The target was a VapC family toxin from a type II toxin-antitoxin system of a Deltaproteobacteria bacterium. Its site spanned several helices and neighbouring loops, with hydrophobic patches among charged side chains.

Target sequence: MRGTSSVARLASHATGVGVADDLRWTIDTAPLLTYLAGSPQVLPRRARRALEAARAGRGRIGVCTVSLFEVALLAERGCVTLGRPFDAWCDLLERTPGLGLLPLERPHISEARALPLLRDPFDRLIAGTALALGLPLITPDRRIAGAGRLKIVW

Starting nanobody (VHH) sequence: DVQLQESGGGSVQAGGSLTLSCTASGLKFGIYLMGWYRQAPGKERELIATIDYKDSPGYKDSVQGRFIITRDNTGDNTKSTVTLQMNRLKPEDTAVYYCNTFEVLGGRQTWGQGTRVTVSS

The two are predicted to dock like this:
């Protein structure tokens, strides 16, 4: 009976993909940063409720790793202050309750190709990820909302 | 570090309008997130409006539809001016108004003296 290793079981659940993954939303970079700045009260009610639910353990919000690169570029331009080195910032983000990182994968790119009217490549890849996963996207961006099949939370 | 200057406060009768300005300098290309806070007598400071790096505004429910936050970066590249146009003012909007910036995932904020807004009946 001691043959079931708790390490192996924890490793399986730590990945979370497909079994313990309770993703309910995806999020655009801008509202993610507003939330991480401690300012969810200025987000619209539907977005605020999704973030509060995720923080309380009622579903998770997927953060596309494309958003990490967008943040890196914003920091290089002096548009955002991380308060720490980028890699340390990413470590803290990954430990934020209710958030989960979504690696960019080929199906996300395939969906993004179908969105040529979105000119910002970050927006396009984030929207493509939401479409590929069949999840609503938290975003204020009316251009993303107008792309069709995508469900928006705002 | 970032230097902040609030201005535009004053006295106005209920139903009136005021425009506050916040100039932030010490940043090269703009500010990710600027916010307006207010503190009424005997109350805690509260965040009421924000504007993000894509110029998308956010508002607390109590000011939604009456206040308009905008950003103007057309001047000096090292400065960012954020305005708060306050319409249909009510006596409960009486407070000292502050602007500030944010650090993502923690950080400290320092506060200036603010700009006083008084709304009389």
């Amino acid at each position: 009976m001691r043959g079931t290793s708790s390490v192996a079981r924890l490793a399986s659940h730590a990945t979370g993909v497909g079994v313990a993954d309770d993703l309910r939303w995806t999020i655009d970079t801008a509202p993610l940063l507003t939330y991480l700045a401690g300012s969810p009260q200025v987000l619209p009610r539907r977005a605020r409720r999704a973030l509060e639910a995720a923080r309380a353990g009622r579903g998770r919000i997927g953060v596309c790793t494309v958003s990490l690169f967008e943040v890196a570029l914003l920091a290089e331009r002096g548009c955002v202050t991380l308060g720490r080195p980028f890699d340390a910032w990413c470590d803290l983000l990954e430990r934020t309750p209710g958030l989960g990182l979504l690696p960019l994968e080929r199906p996300h790119i395939s969906e993004a190709r179908a969105l040529p009217l979105l000119r910002d490549p970050f927006d396009r890849l984030i929207a493509g990820t939401a479409l590929a996963l069949g999840l609503p996207l938290i975003t204020p961006d009316r251009r993303i909302a107008g792309a069709g099949r995508l469900k928006i939370v705002w | 570090d970032v230097q902040l200057q609030e201005s535009g406060g004053g006295s106005v009768q209920a139903g009136g309008s005021l425009t506050l300005s916040c100039t932030a300098s010490g940043l090269k290309f703009g500010i990710y997130l600027m916010g307006w806070y207010r503190q009424a007598p005997g109350k805690e400071r509260e965040l009421i409006a924000t504007i993000d790096y894509k110029d998308s505004p956010g508002y607390k429910d109590s000011v939604q539809g009456r206040f308009i936050i905008t950003r103007d970066n057309t001047g000096d590249n090292t400065k960012s001016t954020v305005t708060l146009q306050m319409n249909r003012l009510k006596p409960e909007d009486t407070a000292v108004y502050y602007c500030n910036t944010f650090e993502v995932l923690g950080g400290r904020q320092t506060w200036g003296q603010g700009t006083r807004v008084t709304v009389s009946s």

Numbering runs sequentially along each chain, not by an antibody scheme. Every effect reported here rested on a model's rating of a predicted interface, so neither structures nor outcomes were measured. Each candidate was built on and compared with the incumbent, the best design so far, and its mutations were kept only if it ranked higher.

The first candidate, p.Tyr32Trp with p.Asp52Leu and p.Leu105Arg, ranked far lower than the starting design. In CDR3, Leu105 had nestled against target Leu36, Trp89, Leu92 and Leu93, whereas binder Tyr32 and Asp52 only grazed the site. A charge plausibly suited that hydrophobic patch poorly, but no reliable pose emerged to show it.

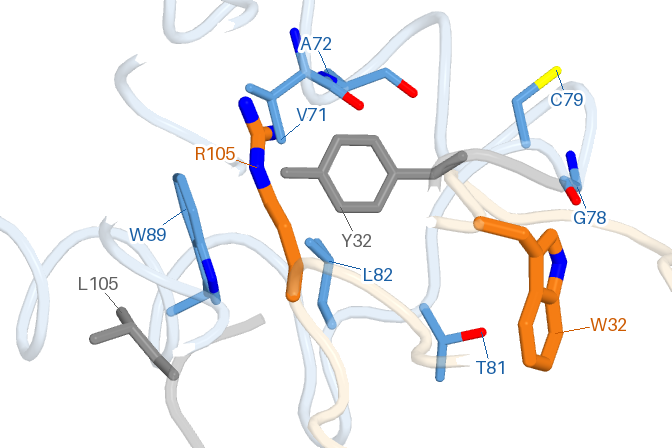
p.Leu105Arg and p.Tyr32Trp overlaid on the earlier pose near target Cys79 and Trp89, with old side chains gray, new ones orange and target residues blue. In every panel, a dashed line is a polar contact in that particular model; the text goes by what most predictions agree on, which may be fewer bonds.

Combining p.Gly58Arg, p.Phe102Pro and p.Leu105Asn was expected to hurt greatly, and the binder's placement became uncertain. Polar asparagine probably replaced leucine's packing poorly, while proline removed the ring resting on target Ala37 and may have distorted CDR3.

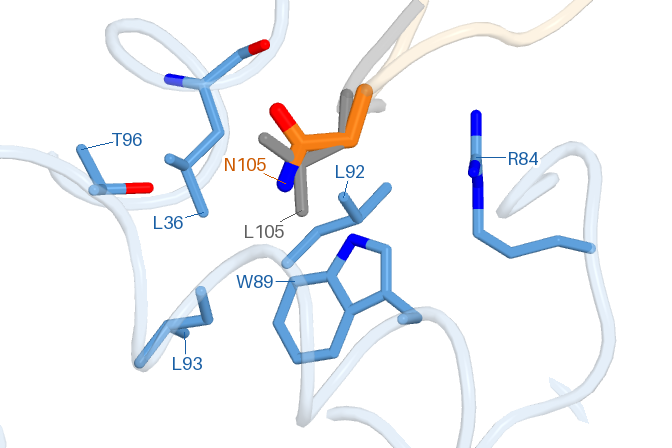
p.Leu105Asn beside target Leu36, Trp89, Leu92 and Leu93.

With p.Tyr32Asn and p.Tyr53Phe, the ranking stayed about level. In CDR2, Phe53 lost tyrosine's hydrogen bond to target Glu70 but still lay against Ala30, Leu33 and Leu74. In CDR1, Asn32 gained a backbone hydrogen bond with target Cys79. Either the hydroxyl mattered little or the changes offset each other.

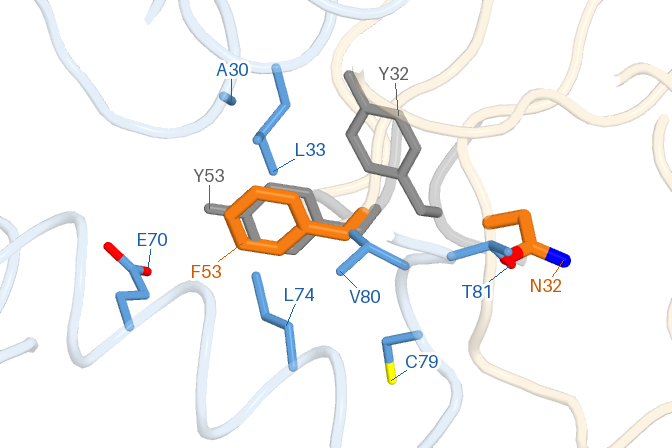
p.Tyr53Phe and p.Tyr32Asn with target Glu70, Leu74 and Cys79.

The pair p.Tyr53Glu and p.Val104Leu ranked far lower, without a dependable pose. Glutamate put a negative charge where tyrosine had bonded to target Glu70, suggesting repulsion. Leucine may also have crowded the space that binder Val104 filled among target Leu33, Leu36 and Trp89.

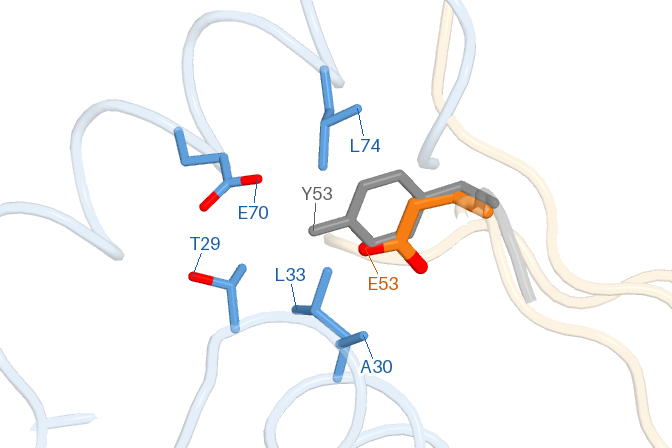
p.Tyr53Glu overlaid on the earlier pose near target Glu70 and Leu74.

Next, p.Leu33Lys with p.Thr50His was expected to hurt badly. Binder Leu33 had brushed target Thr34 and Ala37, and binder Thr50 had leaned on target Val42. Added charge or bulk may have fitted poorly there, though the complex was too uncertain to tell.

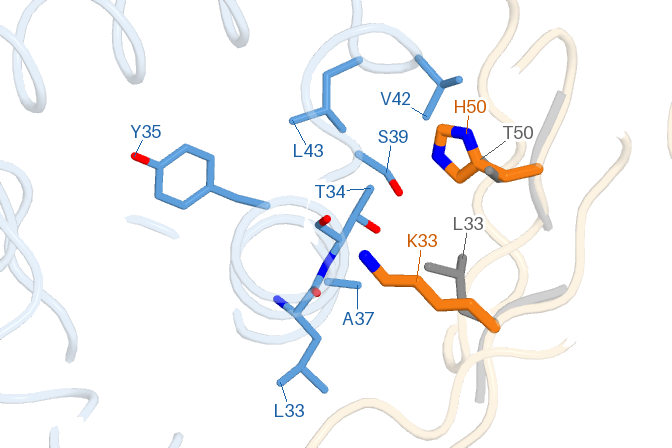
p.Leu33Lys and p.Thr50His overlaid on the earlier pose near target Thr34, Ala37 and Val42.

A candidate carrying p.Tyr59Asp and p.Leu105Gly ranked much lower and could not be placed reliably. Glycine left no side chain for the patch around target Trp89, and aspartate might have disturbed the backbone hydrogen bond between binder position 59 and target Val42.

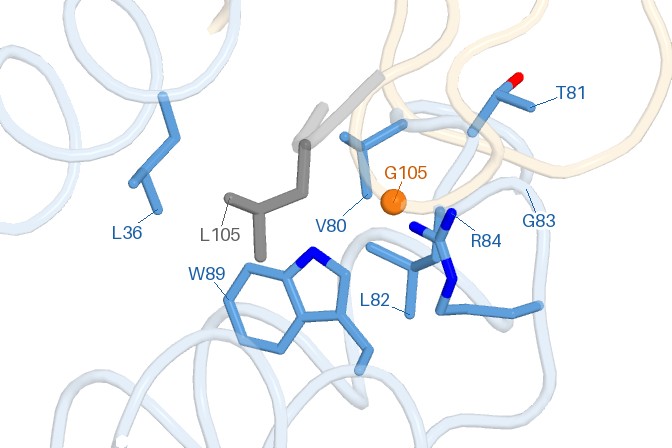
p.Leu105Gly overlaid on the earlier pose near target Leu36, Arg84 and Trp89.

Together, p.Tyr32Phe and p.Tyr53Lys left the ranking essentially unchanged. Binder Lys53 formed salt bridges with target Glu70 and Asp120, while Phe32 took over the old Tyr53 packing against target Ala30, Leu33 and Leu74. Elsewhere, binder Lys54 gained a salt bridge to target Asp141, and binder Asp61 lost one to target Arg45. One aromatic ring apparently stood in for another.

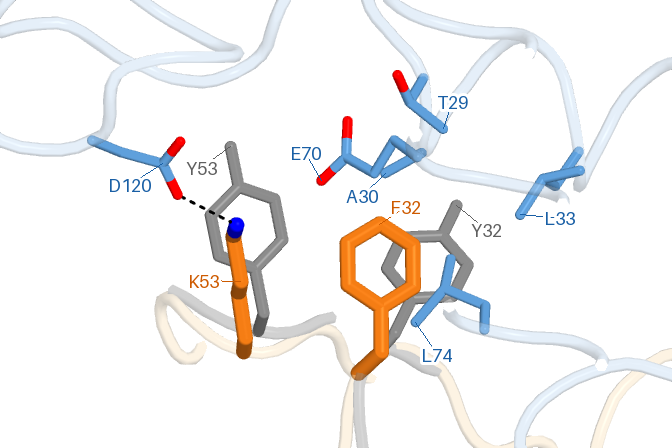
p.Tyr32Phe and p.Tyr53Lys near target Leu74, Glu70 and Asp120, with the old binder overlaid on the new pose.

The combination of p.Gly30Asn, p.Gly58Phe and p.Glu103Ser ranked lower. Binder Phe58 reached target Val42, Leu43 and Pro44, but Ser103 gave up glutamate's contact with target Thr81, and Asn30 merely skimmed target Cys79. The binder also shifted, losing the Phe102 packing on target Ala37 and the Asp61 salt bridge to target Arg45. These losses seemingly outweighed the new packing.

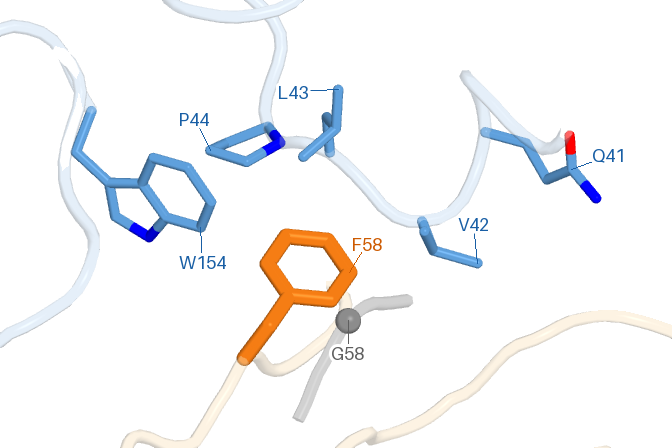
p.Gly58Phe beside target Val42, Leu43 and Pro44.

Introducing p.Leu33Arg, p.Tyr53Phe and p.Gly58Thr was expected to hurt severely and gave no trustworthy pose. Since Phe53 had been tolerated earlier, suspicion fell on the charge near target Thr34 and Ala37 or the added side chain near target Val42.

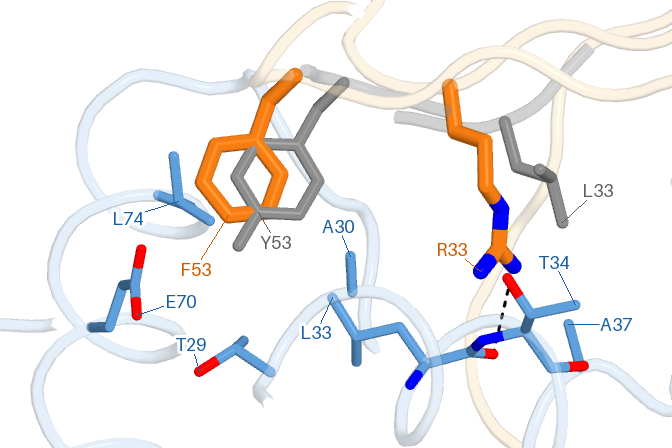
p.Tyr53Phe and p.Leu33Arg with target Thr34, Ala37, Glu70 and Leu74.

The candidate with p.Tyr53Glu and p.Gly58Glu ranked far lower, its placement unresolved. Repulsion from target Glu70 was again plausible, although replacing the small glycine beside target Val42 could also have contributed.

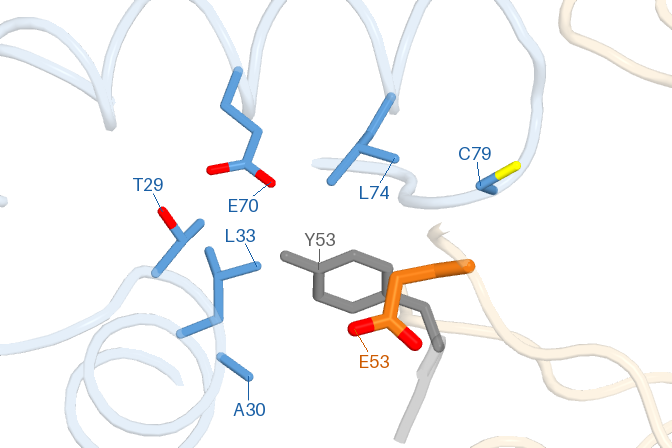
p.Tyr53Glu near target Ala30, Glu70 and Leu74.

Pairing p.Tyr32Phe with p.Gly106Ala was expected to hurt. Binder Phe32 gained packing against target Leu33, Thr34, Ala37 and Val80 and a backbone hydrogen bond with Cys79, while Ala106 lost only a faint contact with target Leu36. The contacts did not explain the result; CDR3 may have needed glycine's flexibility.

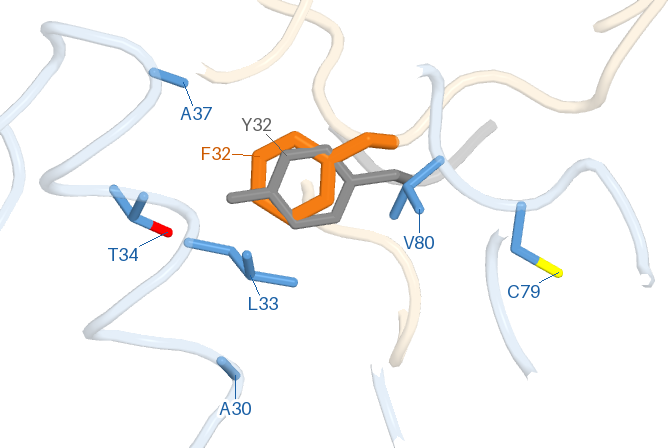
p.Tyr32Phe among target Leu33, Ala37, Cys79 and Val80.

With p.Tyr32Asn and p.Leu105Met, the design ranked higher and became the incumbent. Binder Met105 kept leucine's hydrophobic partners and its backbone hydrogen bonds to target Leu36 and Arg84, while Asn32 lightly touched the target's Cys79 loop. Flexible methionine perhaps fitted the patch better, but the similar contacts did not reveal which mutation helped.

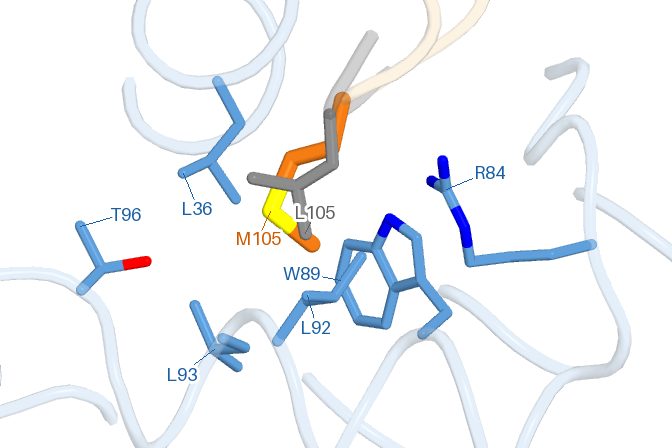
p.Leu105Met beside target Leu36, Trp89, Leu92 and Leu93.

On that background, p.Ile31Phe with p.Met105Arg ranked lower. Binder Arg105 still met target Trp89 and added a hydrogen bond to Thr96, but lost the packing against target Leu36, Leu92 and Leu93. Binder position 31 remained marginal, so the lost hydrophobic contact was the likelier cause.

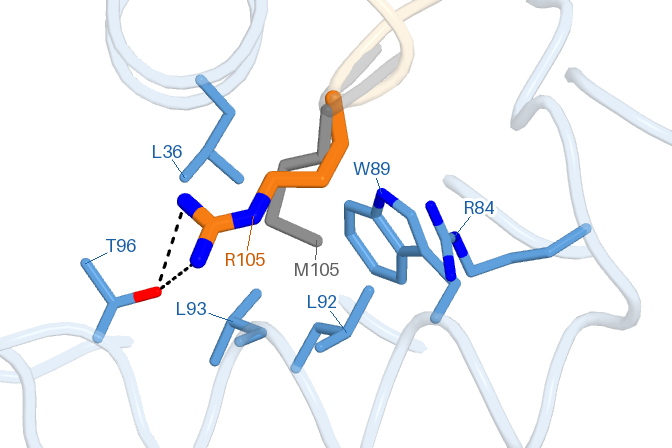
p.Met105Arg with target Leu36, Trp89 and Thr96.

The mutations p.Asp52His and p.Val104Trp were expected to hurt greatly, and no credible pose remained. Binder Asp52 had been peripheral, but Val104 had combined hydrophobic packing with backbone hydrogen bonds to target Thr81 and Trp89. Tryptophan was probably too large for that space.

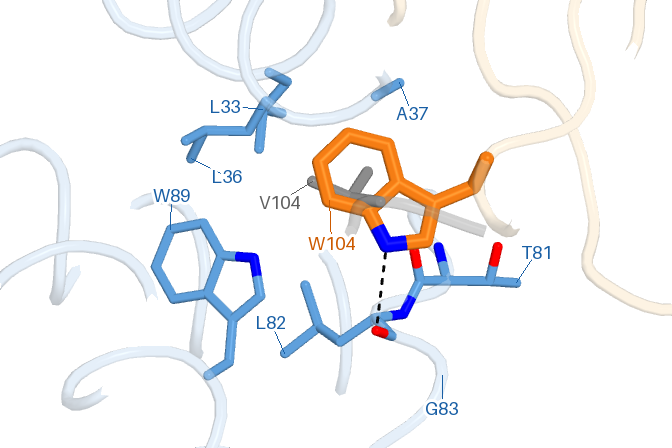
p.Val104Trp among target Leu33, Leu36, Thr81 and Trp89.

Adding p.Ser56Gln and p.Phe102Leu ranked higher, and both were carried forward. The longer Gln56 rested against target Pro140, which serine had scarcely reached, while Leu102 preserved the contact with target Ala37. The added reach may have helped, though neither mutation was tested alone.

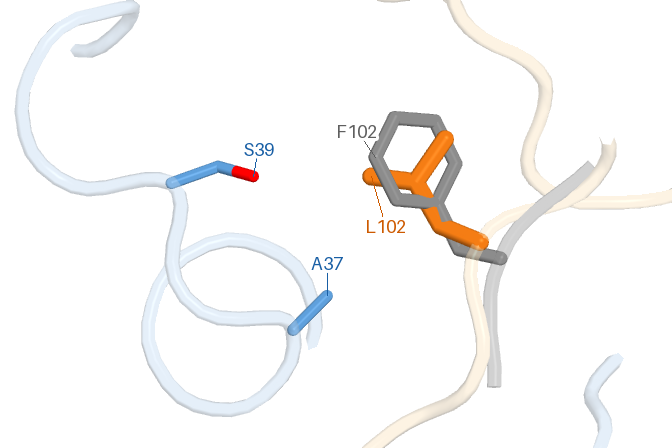
p.Phe102Leu beside target Ala37 and Ser39.

The set p.Ile31Met, p.Asp55Gly and p.Glu103Gln was expected to help and was kept. Binder Gln103 lay against target Thr81 as glutamate had, Met31 touched target Cys79 less than isoleucine had, and position 55 made no lasting contact either way. The contacts left the gain unexplained, though removing two negative charges may have mattered.

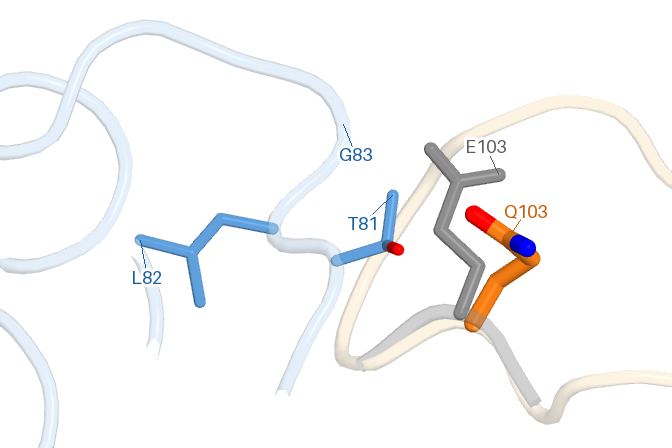
p.Glu103Gln beside target Thr81, Leu82 and Gly83.

That candidate was the best overall, ranking far higher than the start with a confidently predicted interface. It carried p.Ile31Met, p.Tyr32Asn, p.Asp55Gly, p.Ser56Gln, p.Phe102Leu, p.Glu103Gln and p.Leu105Met.

Final sequence: DVQLQESGGGSVQAGGSLTLSCTASGLKFGMNLMGWYRQAPGKERELIATIDYKGQPGYKDSVQGRFIITRDNTGDNTKSTVTLQMNRLKPEDTAVYYCNTLQVMGGRQTWGQGTRVTVSS

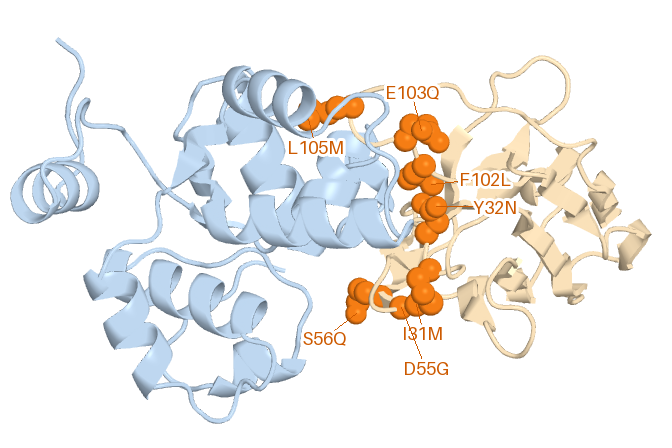
The whole final complex, with the target pale blue, the binder pale orange and side chains differing from the start as orange spheres.

Overall, the predictions favored a hydrophobic CDR3 held by backbone hydrogen bonds: compact valine at 104, methionine or leucine at 105 against the target's Trp89 patch, and leucine at 102 against target Ala37. In CDR2, they favored an aromatic residue at 53, with lysine tolerated when Phe32 supplied the ring, and glutamine at 56 reaching target Pro140. The best design also kept binder Leu47, Thr50 and Tyr59 around target Val42, and salt bridges from binder Lys54 to target Asp123 and from binder Asp61 to target Arg45 and Arg48.

Because mutations came in groups, the features to avoid were inferred. The predictions disfavored binders with glutamate at 53, a positive charge at 33, larger residues at 104, arginine, asparagine or glycine at 105, or a side chain in place of glycine at 58 or 106.